# Mutating a minibinder against a MarR family regulator

A lone phenylalanine was the only aromatic residue at the binding site on this target, a MarR family winged helix-turn-helix transcriptional regulator from Alphaproteobacteria. It sat on a helix, with lysines and arginines nearby. All structures and effects described here came from computation, not experiment.

Target: MPLTVTRSELLEKGDDQLFRQAIHDALAFSARLQEIRNRFGEVIGLSGPAYSIMIAIDHLIADGEVGVSRLSEHLHLSGAFVTIEINKLVKSGLVAKAPHPEDGRRVLLTVTDVGRALLDELAETQRPVNDALFAGLSADQFRAFSEIIASLVGGAKEALALQHLLAEQRRRRA

Starting 65-residue minibinder: SFLDMDGDEFELALQYFAEYYLAYLYYYYGVSEDDFDFDNDEEADEFLEEMEYKFAPYYYYYFLA

A model of the two together, with the target as the first chain:
């Protein structure tokens, strides 16, 4: 049976069964994590992505100014998509744009008092759900998970770039 | 504008559409997201207008089929 991976770090005695199971588990976890996020959004009348963007503004503002580029990098979302969602949140009165004091063409983002009230309302649901999601992890395991997943986000970006290159090569030969 | 529409399934498709458009720009014109300043409100709005214009027919096929 042909291997699906060849790096020895990902094999058990030359067998890729553990790797294959880990990928299935990661896919299942990812799907459920997305559903949990969408359900958080529902509590306050937002889509999952809109909720993610709004709460990220509120968290990031503690460490400095927030614009689309910082959100895009933090959330691993395109600037175009973040802009679309920000414009909807502004139209709904949940996020405000203000001109940057040093460059009036740039905008700074904040969550409005209405938006913050919604996030405060969500917190009663959010905390117990997140605690349940990670109930099986010790502090050391959660720290390791955080480091591993951050590394895998980078690896996934590289793997997708390779997939696109290989797919283009196959299309050109067809 | 279709960019203002709501719904979880529509939001997901919109995310894919935005990513597809950026891949399109890179493949055909060598232009990446880093070539645009999305912190500049005028530049961001111009990007979205061009994206909507160039992909409106494709969008109707993808979302309305």
């Amino acid at each position: 049976m042909p291997l699906t991976v060849t790096r020895s770090e990902l094999l058990e005695k030359g067998d890729d069964q553990l790797f294959r199971q880990a990928i299935h588990d990661a896919l299942a976890f990812s799907a459920r994590l997305q559903e949990i996020r969408n359900r958080f959004g529902e509590v306050i009348g937002l889509s999952g992505p809109a909720y993610s963007i709004m709460i990220a503004i509120d968290h990031l503002i503690a460490d400095g100014e927030v614009g689309v580029s910082r959100l895009s990098e933090h959330l691993h979302l395109s600037g175009a998509f973040v802009t679309i969602e920000i414009n909807k949140l502004v139209k709904s009165g949940l996020v405000a744009k203000a001109p940057h004091p040093e460059d009036g063409r740039r905008v700074l983002l904040t969550v409005t008092d209405v938006g913050r009230a919604l996030l405060d309302e969500l917190a009663e649901t959010q905390r117990p759900v997140n605690d349940a999601l990670f109930a099986g992890l010790s502090a050391d395991q959660f720290r390791a998970f955080s480091e591993i997943i951050a590394s895998l986000v980078g690896g996934a970006k590289e793997a997708l770039a390779l997939q696109h290159l290989l797919a283009e090569q196959r299309r050109r030969r067809a | 504008s279709f960019l203002d529409m709501d719904g979880d399934e529509f939001e997901l498709a919109l995310q894919y559409f935005a990513e597809y458009y950026l891949a399109y720009l890179y493949y055909y014109y060598g232009v990446s997201e880093d070539d645009f300043d999305f912190d500049n409100d005028e530049e961001a709005d111009e990007f979205l207008e061009e994206m909507e214009y160039k992909f409106a027919p494709y969008y109707y096929y993808y979302f309305l089929a």

The binder's first helix lay against that phenylalanine, Phe81, its second helix covered target Ala80, Thr83 and Ile84, and the loop between them reached target Arg106. Each step mutated the parent sequence, meaning the best design up to that point.

## Step 1: L3A and E11D

With L3A and E11D, predicted binding fell below that of the parent sequence. Binder Leu3, in the N-terminal loop, had made a backbone hydrogen bond to target Lys88, which alanine lost. In the first helix, Asp11 kept the Lys88 salt bridge but packed against target Phe81 instead of Ser47. Neither mutation could be blamed separately.

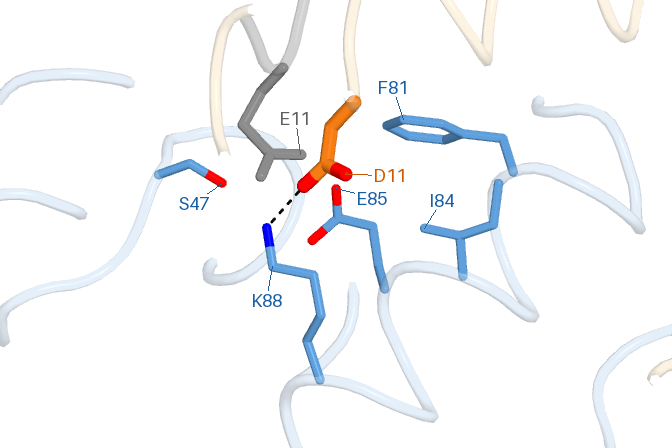
E11D near target Ser47, Phe81 and Lys88, with the old side chain gray, the new one orange and target residues blue. In every panel, a dashed line is a polar contact in that particular model; a bond that most other predictions lack is treated as absent in the text.

## Step 2: A44K

Consider A44K, which sharply lowered the predicted affinity. Ala44, in the binder's second helix, had only grazed target Thr83, and with lysine there was no reliable binding pose. A long, charged side chain probably did not fit so near the target surface.

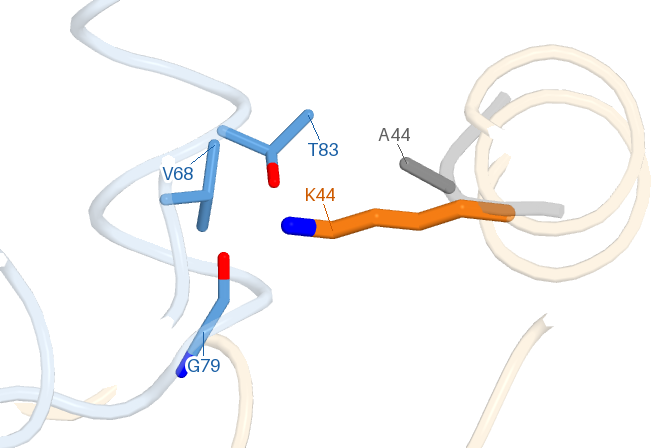
A44K overlaid on the parent pose, near target Val68, Gly79 and Thr83.

## Step 3: E11K, L22N and D41N

Under E11K, L22N and D41N, modelled binding was far worse, and the pose became uncertain. Binder Glu11 and Asp41 had formed salt bridges with target Lys88 and Lys97, respectively, while Leu22 in the first helix had skimmed target Ser78. Reversing one charge and removing another plausibly cost both bridges.

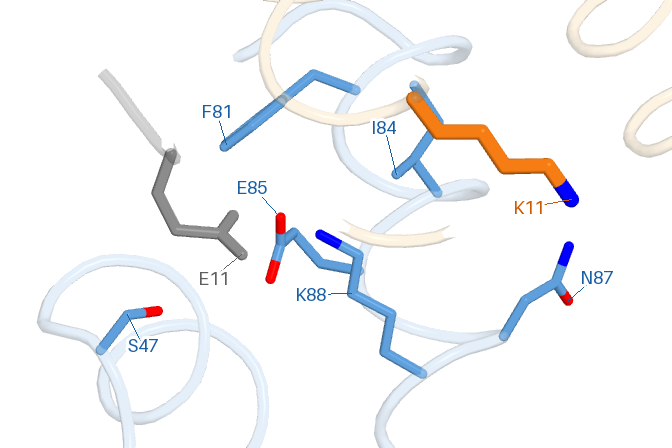
E11K overlaid on the parent pose, near target Ser47, Glu85 and Lys88.

## Step 4: E11Y, D41E and F47V

The combination of E11Y, D41E and F47V was predicted to weaken binding. No dependable pose emerged. Tyrosine removed the charge facing target Lys88, valine shrank a second-helix side chain that had rested on target Ala80, and glutamate lengthened the acid facing target Lys97. Their effects could not be separated.

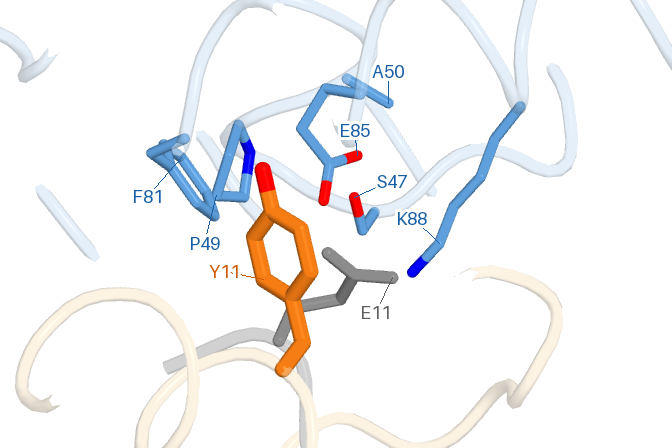
E11Y overlaid on the parent pose, near target Ser47, Phe81 and Lys88.

## Step 5: E33L

With E33L in place, the binder badly underperformed the parent sequence in the predictions. Glu33, in the connecting loop, had packed against target Ser78 and hydrogen-bonded to the backbone of Gly79. Leucine's side chain cannot make that bond, which may explain why the placement became unreliable.

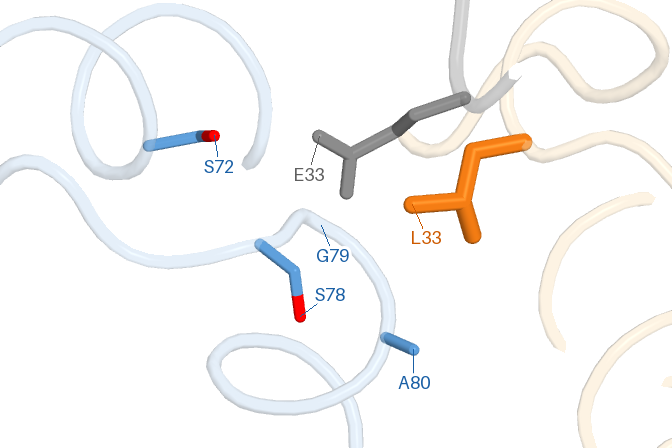
E33L near target Ser78, Gly79 and Ala80.

## Step 6: L3F, E11D and Q15H

The L3F, E11D and Q15H variant was a weaker predicted binder than the parent sequence. Binder Gln15 had touched only target Phe81, whereas histidine also reached Ile84 and hydrogen-bonded to Glu85. Asp11 kept its salt bridge to target Lys88 but left Ser47, and Phe3 lost the backbone bond to Lys88. Histidine's extra contacts did not make the combination favorable.

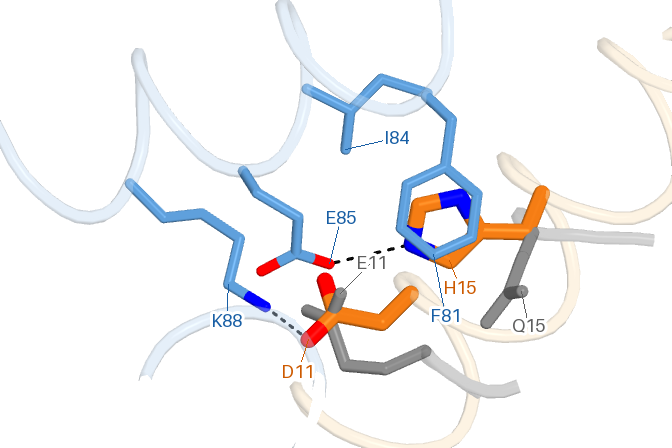
E11D and Q15H near target Phe81, Ile84, Glu85 and Lys88, with the old binder overlaid on the new pose.

## Step 7: E11Q, Q15Y and N40S

E11Q, Q15Y and N40S brought a large regression in computed binding and no trustworthy pose. Glutamine removed the charge paired with target Lys88, tyrosine added bulk beside Phe81, and serine shortened a loop residue that had brushed target Arg105 and Arg106. The lost charge was a plausible, unproven cause.

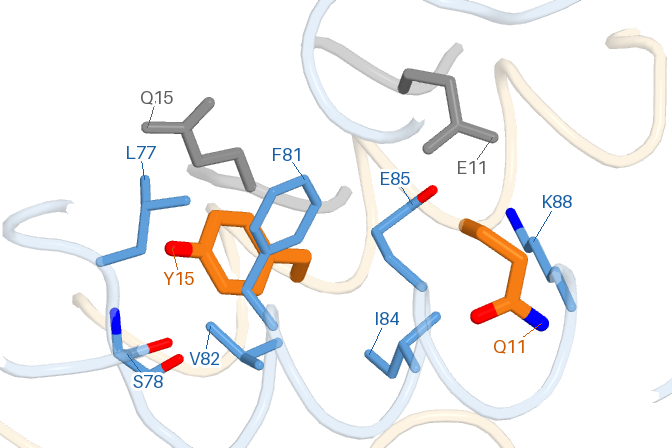
E11Q and Q15Y overlaid on the parent pose, near target Phe81, Glu85 and Lys88.

## Step 8: M5A and D6T

Together, M5A and D6T raised the predicted affinity, and this variant became the parent sequence. In the N-terminal loop, Ala5 retained methionine's backbone hydrogen bond to target Lys88, and Thr6, like the aspartate before it, hardly met that lysine. Binder Leu3 now packed against target Ile84, so the loop may have settled more favorably.

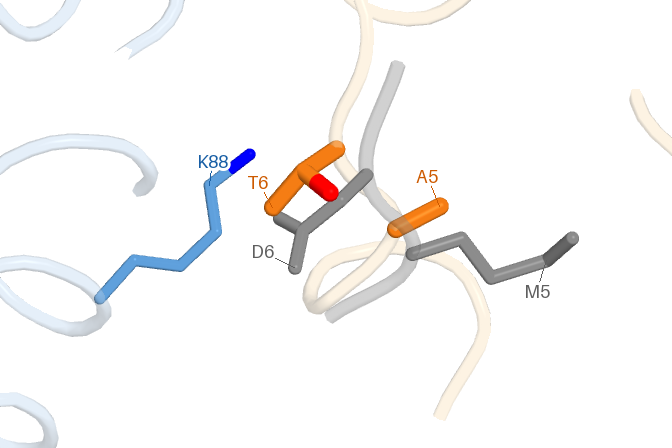
M5A and D6T near target Lys88.

## Step 9: E11K

Under E11K alone, predicted binding was much worse, with no credible pose. In the new parent sequence, Glu11 had hydrogen-bonded to target Ser47 and paired with Lys88. Lysine might have suited nearby target Glu85, but the result suggested that complementing Lys88 mattered more.

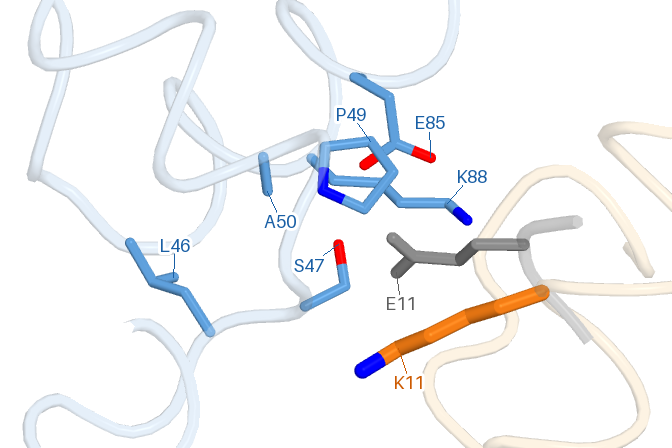
E11K near target Ser47, Glu85 and Lys88.

## Step 10: E11D, N40D and M51F

The E11D, N40D and M51F variant roughly preserved the computed affinity and was not carried forward. Asp11 kept glutamate's polar contacts and added packing against target Phe81, while Asp40 stayed against target Arg105. In the second helix, Phe51 met target Ile84 where methionine had met Ala80, and binder Leu48 lost Ala80. Gains and losses may have cancelled.

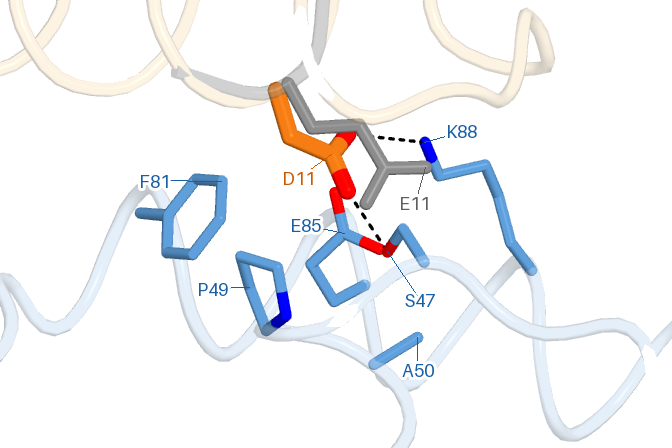
E11D near target Ser47, Phe81 and Lys88.

## Step 11: E50A

With E50A in place, the modelled binder underperformed the parent sequence. Neither residue at this second-helix position made a lasting target contact. Elsewhere, binder Asp8 and Glu11 lost hydrogen bonds to target Gly48 and Ser47, and Gln15 left target Leu77. The contacts did not reveal how the effect spread.

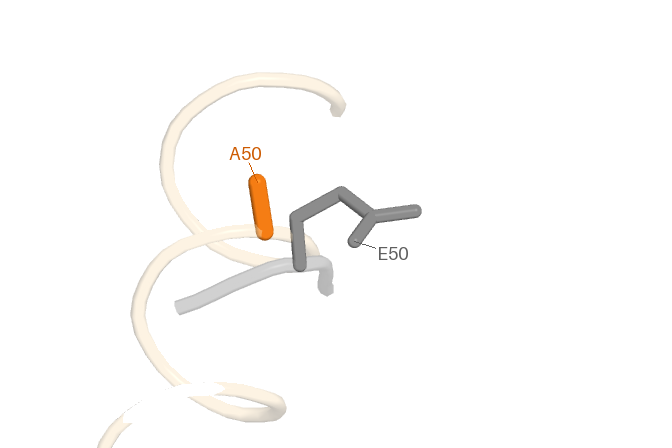
E50A, with no target residue close enough to be drawn.

## Step 12: D8N and L48W

The D8N and L48W variant was predicted to bind far more weakly, and its pose was unresolved. Asp8, in the first helix, had hydrogen-bonded to target Asn38 and the Gly48 backbone. Binder Leu48 had fitted against target Ala80, Thr83 and Ile84. Tryptophan may have crowded that patch, although the loss of aspartate could also have contributed.

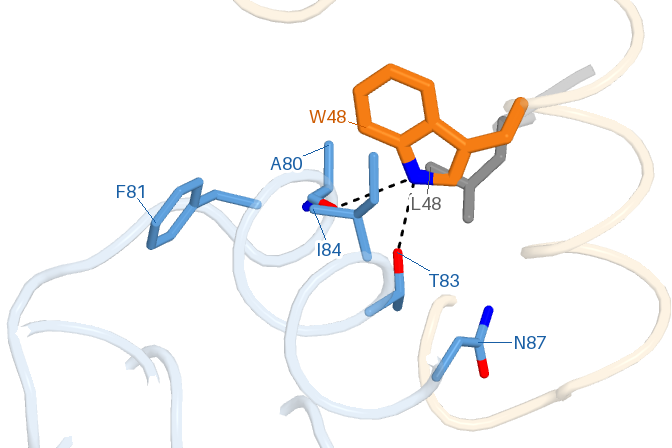
L48W near target Ala80, Thr83 and Ile84.

## Step 13: D41Y

D41Y produced a regression in predicted binding. At the start of the second helix, tyrosine kept the backbone hydrogen bond to target Arg105 and packed against that residue, but lost the Lys97 salt bridge and the packing on Lys97 and Val107. An aromatic ring seemed a poor substitute for an acid here.

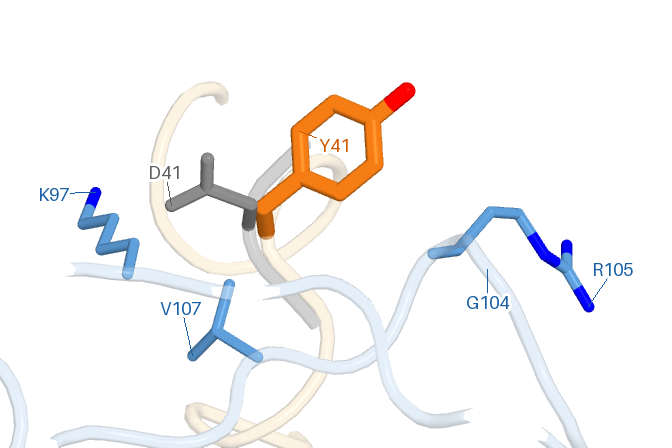
D41Y near target Lys97, Arg105 and Val107.

## Step 14: E11D, E46A and F55M

E11D, E46A and F55M raised the modelled affinity, and all three entered the parent sequence. The shorter Asp11 kept its bonds to target Ser47 and Lys88 and added packing against Pro49 and Phe81. Binder Asp8 also reached Ser47, while Leu14 left target Ile84. Positions 46 and 55, in the second helix, had no persistent target contact before or after. Asp11 offered the most visible explanation, but its earlier combinations had not improved binding in the predictions, and it was never tested alone.

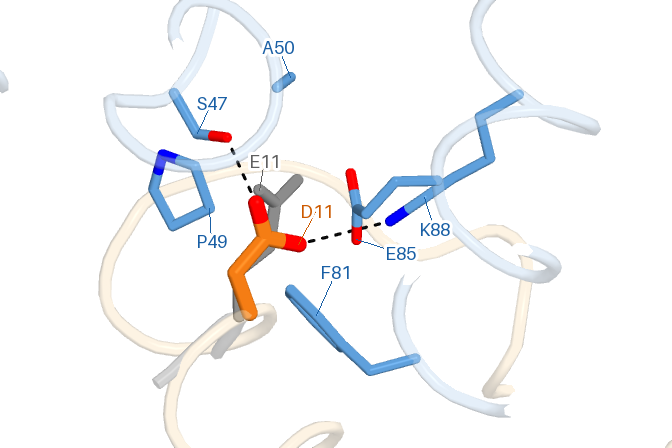
E11D near target Ser47, Pro49, Phe81 and Lys88.

## Step 15: D11E and L22E

Under D11E and L22E, computed binding was far worse, and the binder shifted. Glu11 retained the salt bridge to target Lys88 but lost Ser47, Pro49 and Phe81, while Glu22, like leucine, only skimmed target Ser78. The N-terminal loop lost contacts with target Ile84, Lys88 and Lys91, and binder Glu19, Tyr20 and Tyr28 met the target's C-terminal region. Since Glu11 had served in earlier parents, the new charge at position 22 was suspect, though not isolated.

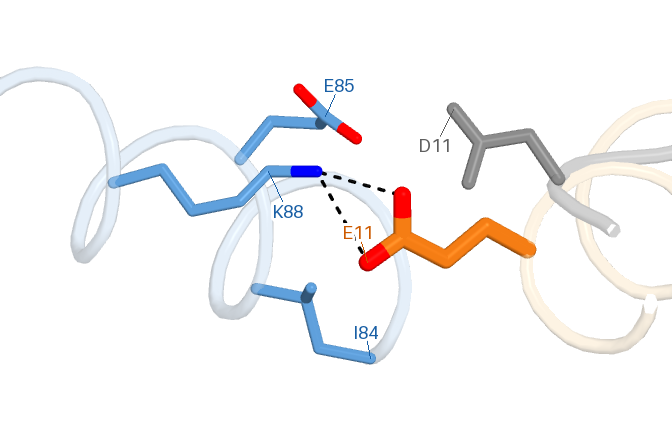
D11E near target Ile84, Glu85 and Lys88, with the old binder overlaid on the new pose.

## Step 16: D41E

D41E was predicted to enhance affinity and joined the parent sequence. Glutamate kept the salt bridge to target Lys97, the backbone bond to Arg105 and the packing on Val107. Binder Asp37 gained a salt bridge to target Arg106, although Asp8 came near the like-charged target Glu42. The extra methylene may have let the adjoining loop sit better. This also suggested that the other mutations had caused the loss in step 4.

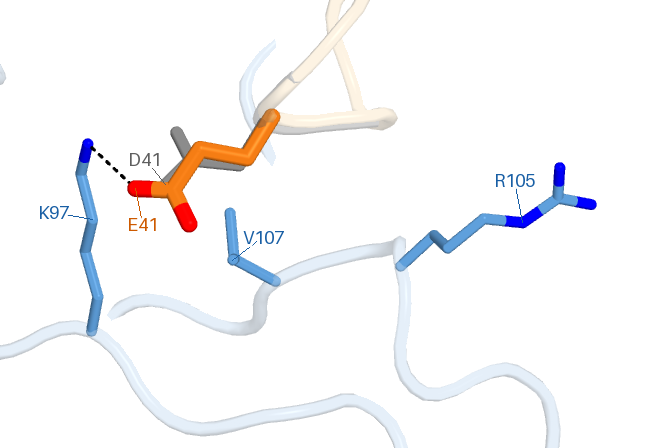
D41E near target Lys97, Arg105 and Val107.

## Step 17: S32P, N40D and E41D

With S32P, N40D and E41D in place, the binder fell far short of the parent sequence in predicted binding. No convincing pose remained. Proline constrained a loop position that had lacked stable target contact, Asp40 added charge beside target Arg105 and Arg106, and Asp41 undid the preceding gain. Any of these could have contributed.

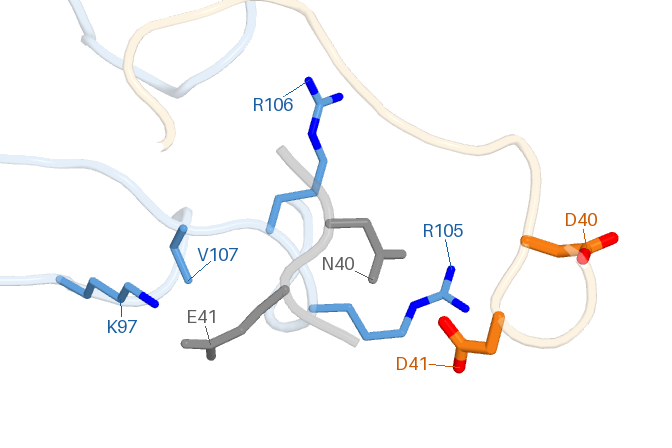
E41D and N40D overlaid on the parent pose, near target Lys97, Arg105, Arg106 and Val107.

## Step 18: N40D

The N40D variant was a much weaker predicted binder than the parent sequence. Asparagine had only brushed target Arg105 and Arg106, whereas aspartate packed against Arg105 and formed a salt bridge with it. Binder Ala18 meanwhile lost target Phe81. These contacts did not explain so large a drop, particularly as the same mutation had been tolerated in step 10 alongside others.

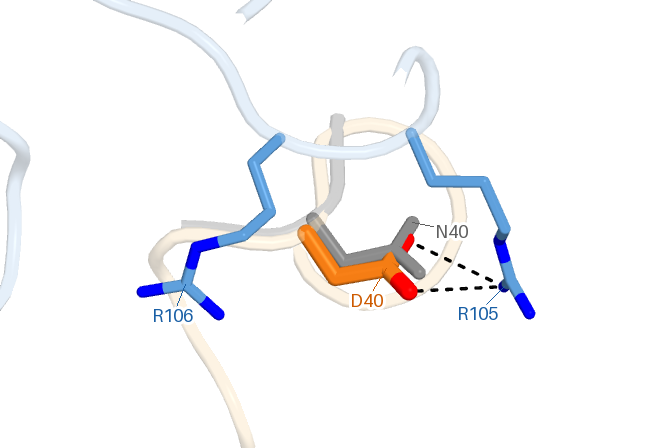
N40D near target Arg105 and Arg106.

## The final design

The best design came from step 16 and carried M5A, D6T, E11D, D41E, E46A and F55M. Its predicted binding was far better than that of the starting design, and its interface was modelled with confidence.

Final sequence: SFLDATGDEFDLALQYFAEYYLAYLYYYYGVSEDDFDFDNEEEADAFLEEMEYKMAPYYYYYFLA

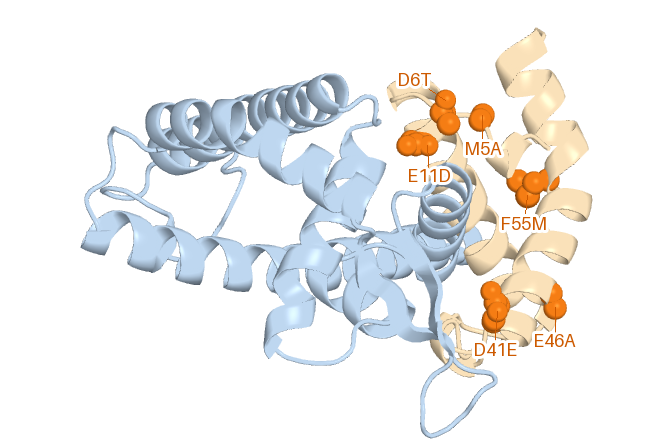
The final complex, with the target pale blue, the binder pale orange and side chains that differ from the start as orange spheres.

## What the target wanted

The predictions favored acids at binder positions 11 and 41, facing target Lys88 and Lys97. Glutamate did best at 41, while aspartate at 11 belonged to the best combination. They also favored Glu33 against the target's Gly79 backbone and a small residue at 44. Binder Asp4, Asp37 and Asp39 supplied further salt bridges to target Lys91 and Arg106, though these positions were never varied.

Between the polar anchors, binder Asp11, Leu14, Gln15 and Ala18 surrounded target Phe81. Hydrophobic binder residues Phe38, Phe47 and Leu48 covered target Ala80, and Leu3 and Leu48 met Ile84.

The predictions argued against lysine at 11 or 44, leucine at 33, tyrosine at 41, alanine at 50 and, in the final background, aspartate at 40. Replacing Leu3 or Leu22, or enlarging Leu48, fared poorly too, but only combinations were tested. An added salt bridge did not by itself guarantee better predicted binding.